Client: Which surface of the target does this nanobody cover?

Consultant: A largely helical patch on the calponin-homology domain of gelation factor from Dictyostelium discoideum, where the domain's two ends and a neighboring loop come together. Every structure and binding outcome here is computed rather than measured.

Client: The target sequence is: NSPKAALLEWVRKQVAPYKVVVNNFTDSWCDGRVLSALTDSLKPGVREMSTLTGDAVQDIDRSMDIALEEYEIPKIMDANDMNSLPDELSVITYVSYFRDYAL

The starting nanobody is: EVQLVESGGGLVQPGRSLTLSCAASGFNIRFALMGWYRQAPGKQRELVAAIRLGKTKYADSVKGRFTISRDNAKNSIYLQMNSLRPEDTALYYCAIIFGVWAEISSGDDAEYWGQGTQVTVSS

In silico complex, binder last:
């Protein structure tokens, strides 16, 4: 399997308990729910899904802040960019930091 | 469109030095896992060096002789190759690596490749 396919499958497994569906590294990430679930999955309780506001940019940015604080994952892309037609390579790059943290 | 363009290859004598450059366009490589690979005739492509932020990793065969670096302003990575040997003769490729830092492996870990630059070390 390709590294991209393996990374996507890992994300799917991480977020499955949160009942969040992820199909790609582009539009699936726009509403901030995948990122928020992934963030919480690495340290349950740090990004409770009940606290999402429904404002995607705000929710994405908060999850990125938490990932920086808790996992030292740099904020490599702007929350506005993830919310609107995110660049696939940028999302993959960002998510790869989460995978590295989990190992 | 993401493109990687290698340059700096050539024919050099054993013991000499060469600097390879890889210029990226269409993507900001500042946070990316980037690497240099090489492929000698009849051999499988192998990882030579990788860089992500402040971390570097090298193949055992090149440790102490080669140095990978990144210049964010030029959106480029470099491979400084010192004390070159005939066994360093290969086509050298720049790549964006989709693997995790801990488990970088050859060949199948990269999504974007350059076309390569030839390095020939010969008397």

Where do they meet?

Consultant: Numbering each chain sequentially, without an antibody scheme, the binder's CDR1 reaches target Pro74, Ile76, Leu89 and Tyr97. CDR2 meets target Tyr97 and Asp100, while CDR3 spans target Pro3, Lys4 and the stretch from Leu89 to Leu103. Each candidate modifies the baseline, the best design so far, and is compared with it.

Client: What does F98I do in CDR3?

Consultant: Binder Phe98 rests against target Pro3, Lys4, Leu89 and Ile92. The candidate ranks higher and becomes the baseline. Isoleucine keeps only Pro3 and Ile92 of those partners, so a compact, branched side chain may simply fit this mostly nonpolar spot better.

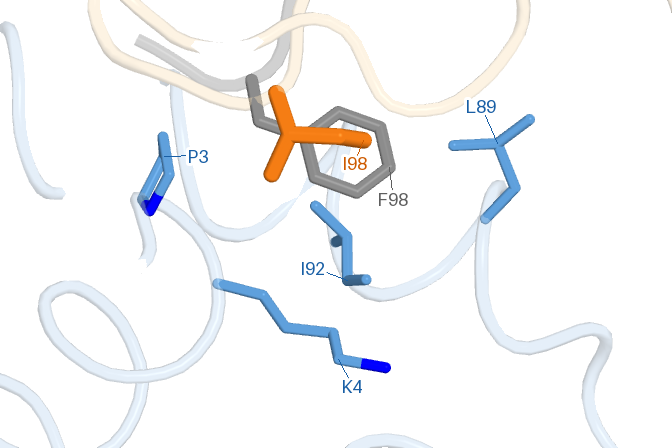
F98I beside target Pro3, Lys4, Leu89 and Ile92, with the old side chain gray, the new one orange and target residues blue. Dashes in these pictures mark polar contacts in a single prediction; the text follows the consensus of the predictions, so the two can differ.

Client: And R52W, in CDR2?

Consultant: Binder Arg52 lies against target Tyr97 and forms a salt bridge with target Asp100. The substitution is expected to hurt badly. Tryptophan touches both and hydrogen-bonds to the tyrosine, but the lost charge pairing probably matters more.

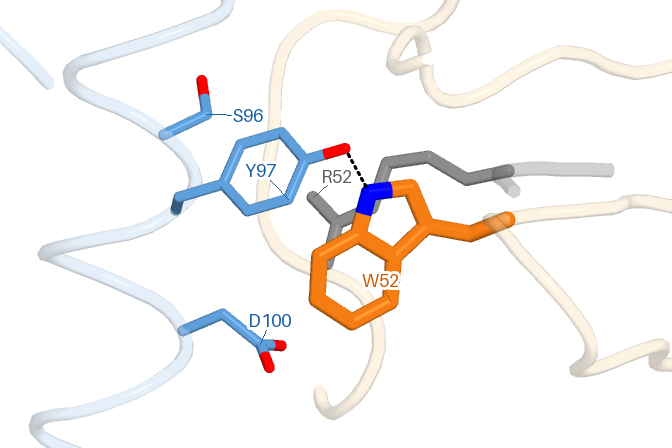
R52W with target Ser96, Tyr97 and Asp100.

Client: What about R52Y, replacing that same salt-bridging arginine?

Consultant: It ranks far lower. Tyrosine contacts target Tyr97 and hydrogen-bonds to target Asp100, while binder Val100 and Trp101 lose their hold on that aspartate. A neutral hydrogen bond seems a poor replacement for the salt bridge.

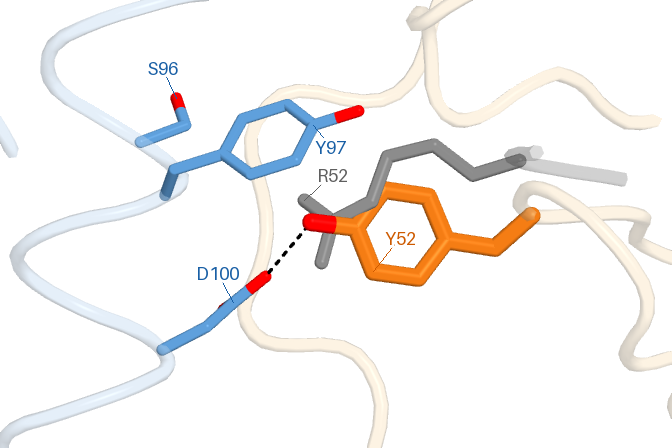
R52Y with target Ser96, Tyr97 and Asp100.

Client: How does E103R fare?

Consultant: Binder Glu103, in CDR3, only grazes target Leu103. The predicted effect is positive, and the substitution joins the baseline. Arginine is just as peripheral, but hydrogen bonds appear from the binder's Ile98 backbone to target Arg99 and from binder Glu111 to the target's Lys4 backbone, while binder Val100 leaves target Asp100. The benefit may come indirectly, through the loop resettling.

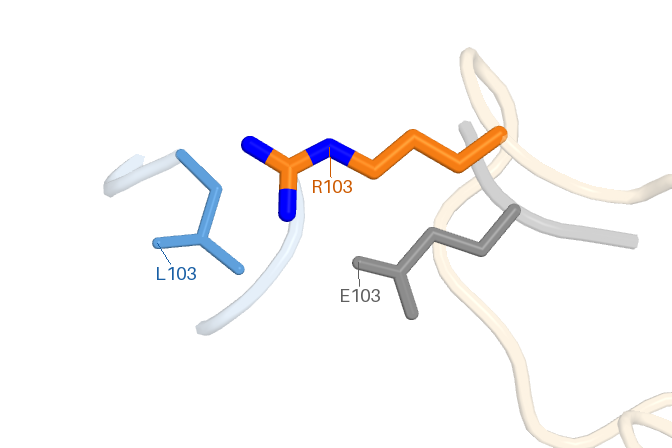
E103R near target Leu103.

Client: What happens with F31I in CDR1?

Consultant: Binder Phe31 nestles against target Pro74, Ile76 and Tyr97, with a backbone hydrogen bond to that tyrosine. The change is predicted to be very harmful. Isoleucine keeps the bond and touches target Ile76 and Thr93, but no longer lies against the proline or tyrosine, which probably takes a broad ring.

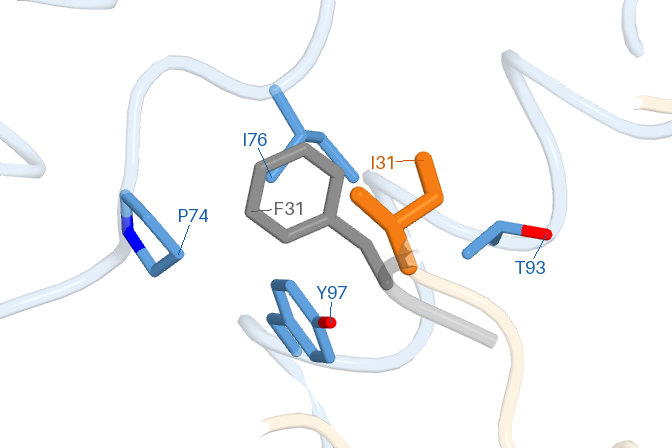
F31I among target Pro74, Ile76, Thr93 and Tyr97.

Client: And W101K in CDR3?

Consultant: Binder Trp101 hydrogen-bonds through its backbone to target Asp100. This candidate ranks much lower. Lysine loses the bond and hardly reaches the aspartate, despite its opposite charge. An aromatic side chain may help position the backbone.

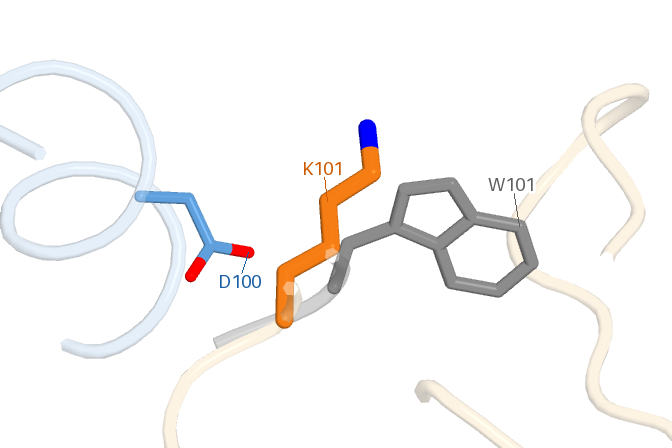
W101K beside target Asp100.

Client: What about N28T/I98F/R103E together?

Consultant: In the binder, CDR1's Asn28 has no stable target contact, Ile98 meets target Pro3, Ile92 and Arg99, and Arg103 brushes target Leu103. The predicted effect is strongly negative. Binder Thr28 stays unengaged, Phe98 exchanges the bond to target Arg99 for contact with target Leu89, and Glu103 forms a salt bridge with that arginine. Binder Glu111 loses its bond to target Lys4. Undoing two earlier gains is the likely cause, though the substitutions' shares cannot be separated.

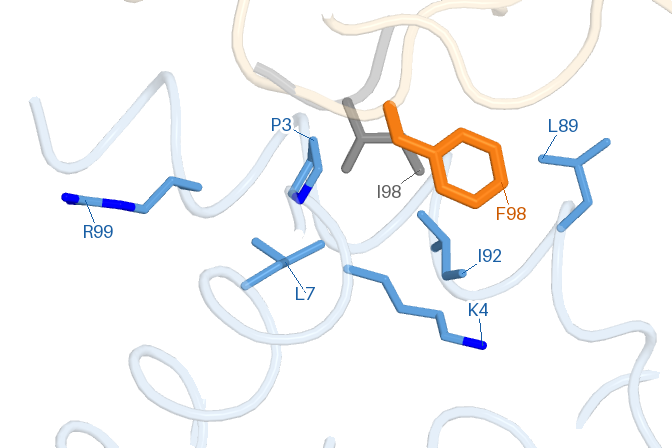
I98F with target Pro3, Lys4, Leu7, Leu89, Ile92 and Arg99.

Client: How about G99Y?

Consultant: Binder Gly99, in CDR3, lightly touches target Arg99 and Asp100. Tyrosine is expected to hurt considerably. It reaches target Ala6, and binder Val100 regains target Asp100, but binder Ile98 loses its backbone bond to target Arg99. The added bulk may displace the loop.

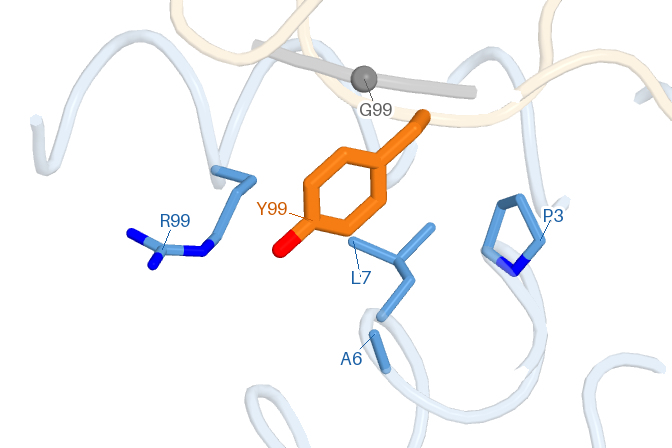
G99Y among target Pro3, Ala6, Leu7 and Arg99.

Client: And D108V, further along CDR3?

Consultant: Binder Asp108 just skims target Pro3. The substitution is predicted to be harmless, ranking about level, and is not carried forward. Valine makes equally little contact, suggesting that this charge contributes little.

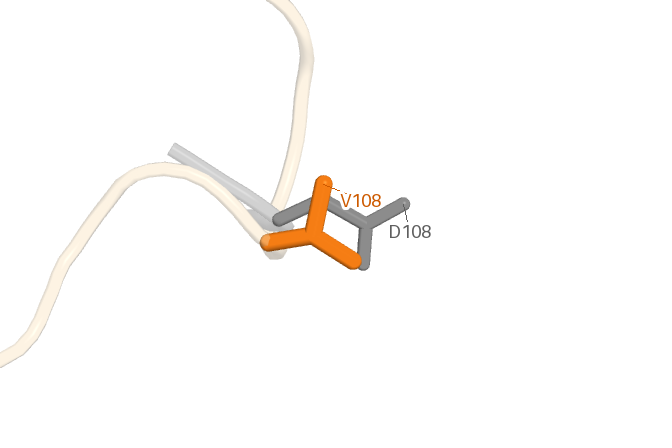
D108V, with no target residue close enough to draw.

Client: What does F31Q do, where the binder's ring meets target Pro74, Ile76 and Tyr97?

Consultant: It ranks far below the baseline. Glutamine retains target Ile76 and the backbone bond but, like isoleucine, gives up packing against target Pro74 and Tyr97. Polar and aliphatic replacements thus both point to the ring's importance.

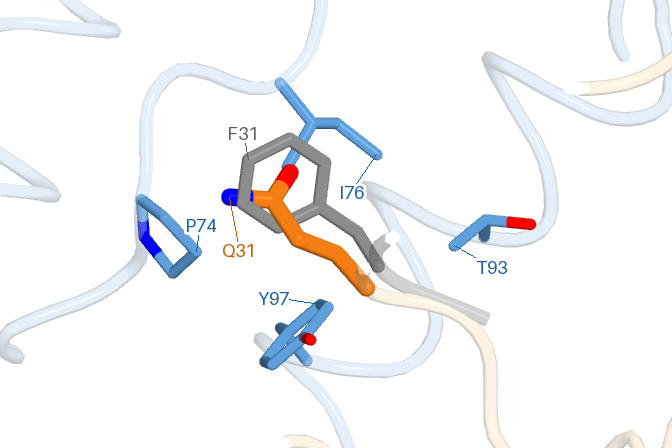
F31Q among target Pro74, Ile76, Thr93 and Tyr97.

Client: What comes of A32V/G99A/W101F?

Consultant: Binder Ala32, in CDR1, grazes target Thr93; binder Gly99 skims target Arg99 and Asp100; and binder Trp101 bonds to that aspartate through its backbone. The combination is expected to help and becomes the baseline. The new residues keep those same contacts. Elsewhere, binder Ile98 gains target Lys4, and binder Arg103 settles against target Leu103, hydrogen-bonding to its backbone. Binder Val2, Phe27 and Ile98 lose links to target Leu89, Ser90 and Arg99, respectively. A subtle repositioning may explain the gain, but no single substitution can take credit.

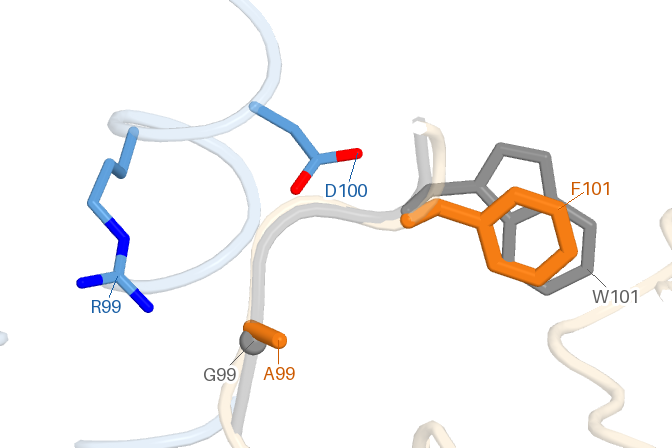
G99A/W101F beside target Arg99 and Asp100.

Client: How does R52F compare, given the arginine's contacts with target Tyr97 and Asp100?

Consultant: It is predicted to be very harmful. Phenylalanine sits against target Ile76, Thr93 and Tyr97 without a salt bridge. New contacts form elsewhere, but binder Phe31 loses target Pro74 and Tyr97. Removing the charged anchor apparently lets the binder shift.

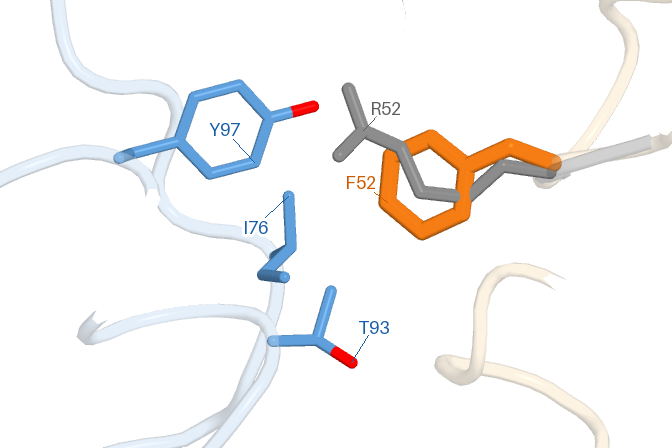
R52F with target Ile76, Thr93 and Tyr97, the old binder laid onto the new pose.

Client: And I98H?

Consultant: Binder Ile98 now sits among target Pro3, Lys4, Leu7 and Ile92. Histidine ranks far lower. The modelled placement is too uncertain to describe contacts, though a polar ring plausibly suits this greasy spot poorly.

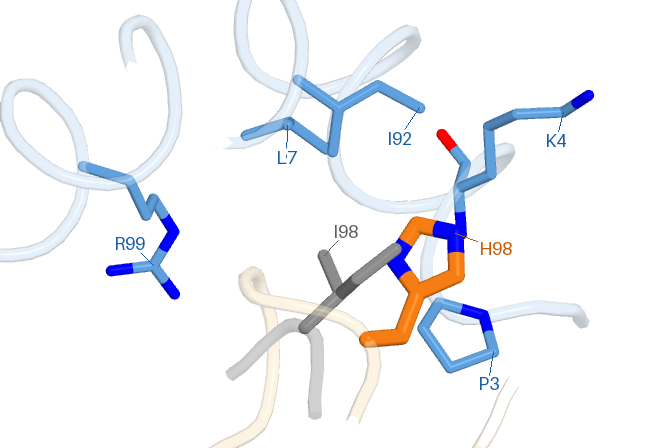
I98H with target Pro3, Lys4, Leu7, Ile92 and Arg99.

Client: What about I98L/A99G/R103E?

Consultant: Binder Ile98 fills that same spot, binder Ala99 brushes target Arg99 and Asp100, and binder Arg103 bonds to target Leu103. The predicted effect is large and negative. Leucine only grazes target Pro3, Leu89 and Ile92, and glycine skims the proline. Glutamate still touches target Leu103, but the hydrogen bonds from binder positions 103 and 111 disappear. CDR3 seems to sit more loosely, with no one substitution clearly responsible.

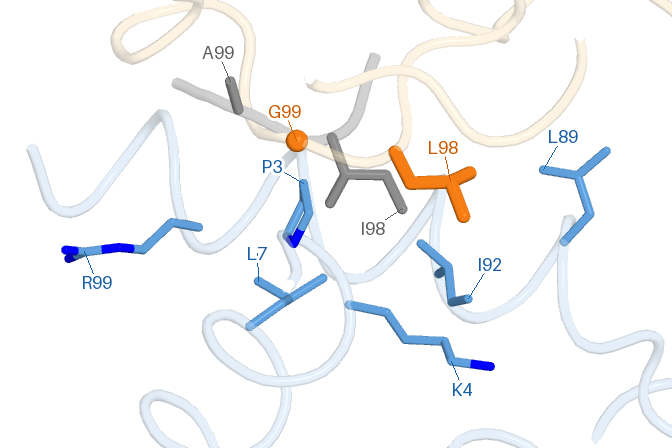
I98L/A99G with target Pro3, Lys4, Leu7, Leu89, Ile92 and Arg99.

Client: And I98L/R103Y/G107A?

Consultant: Binder Ile98 and Arg103 start from those same contacts, while binder Gly107 has no lasting partner. This set is expected to hurt greatly. Leucine keeps target Pro3, Lys4 and Ile92 and adds a backbone bond to target Arg99, but misses target Leu7. Tyrosine scarcely meets target Leu103, and alanine stays unengaged. Either loss could contribute, as could reduced loop flexibility.

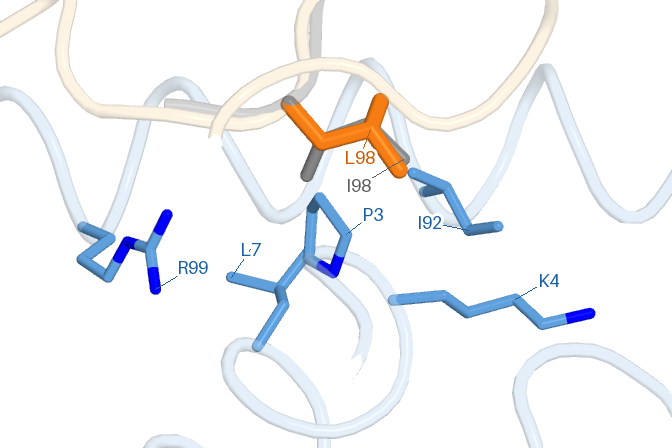
I98L with target Pro3, Lys4, Leu7, Ile92 and Arg99.

Client: What does V100T do?

Consultant: Binder Val100 leans on target Arg99 and Leu103. The candidate ranks lower. Threonine contacts target Asp100 and Leu103 instead, and binder Arg103 loses its hydrogen bond. Since valine and threonine are similar in shape, the added polarity is the likely problem.

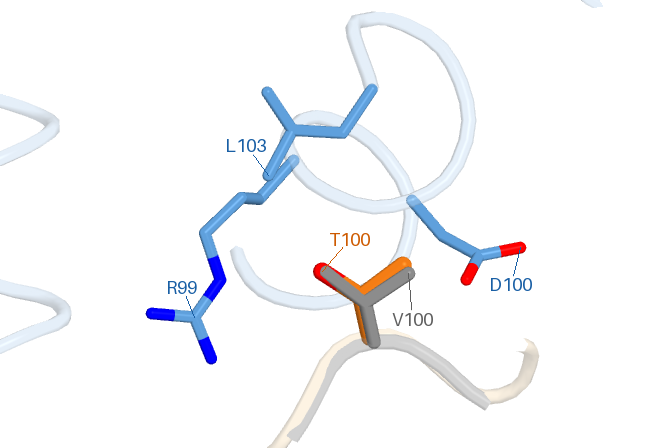
V100T beside target Arg99, Asp100 and Leu103.

Client: How does R52K/A99Y/D109V fare?

Consultant: Binder Arg52 holds target Tyr97 and Asp100, binder Ala99 skims target Arg99 and Asp100, and binder Asp109 grazes target Pro3. The combination ranks much lower. Lysine preserves the packing and salt bridge, adding a hydrogen bond to target Ser96, and valine remains peripheral. Tyrosine reaches target Ala6, while binder Ile98 loses target Leu7 and binder Arg103 and Glu111 lose their hydrogen bonds. G99Y makes tyrosine the main suspect, so lysine's own effect remains unknown.

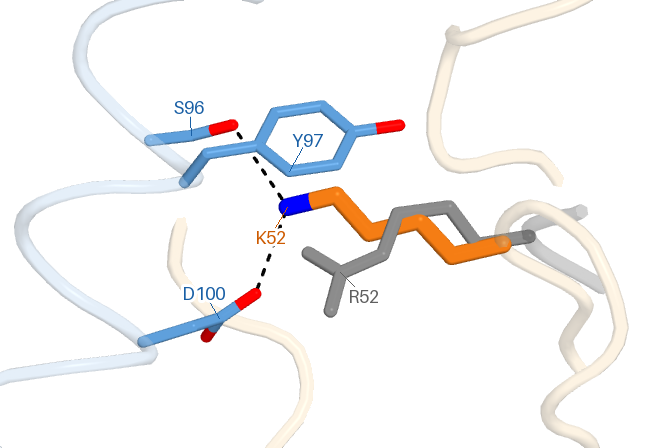
R52K with target Ser96, Tyr97 and Asp100.

Client: Which design is best overall?

Consultant: The one carrying A32V/F98I/G99A/W101F/E103R. It ranks far higher than the start, with a confidently predicted interface. Its sequence is: EVQLVESGGGLVQPGRSLTLSCAASGFNIRFVLMGWYRQAPGKQRELVAAIRLGKTKYADSVKGRFTISRDNAKNSIYLQMNSLRPEDTALYYCAIIIAVFARISSGDDAEYWGQGTQVTVSS

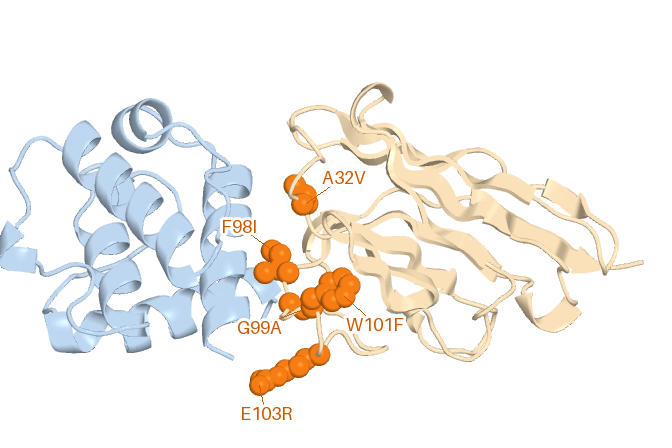
The final complex, with the target pale blue, the binder pale orange and side chains that differ from the start as orange spheres.

Client: So what does this target want from a binder?

Consultant: The predictions favor an aromatic ring at binder position 31, against target Pro74, Ile76 and Tyr97, and arginine at binder position 52, pairing with target Asp100. Binder Phe27 and Ile96 cover target Leu89, though neither is varied.

In CDR3, they favor isoleucine at 98 for the patch around target Pro3, Leu7 and Ile92, a small residue at 99, nonpolar valine at 100, an aromatic at 101 with its backbone bonded to target Asp100, and arginine at 103 beside target Leu103.

On the binder, they argue against removing the ring at 31, trading the charge at 52 for an aromatic, putting a ring at 98 or 99, adding polarity at 100, or placing lysine at 101.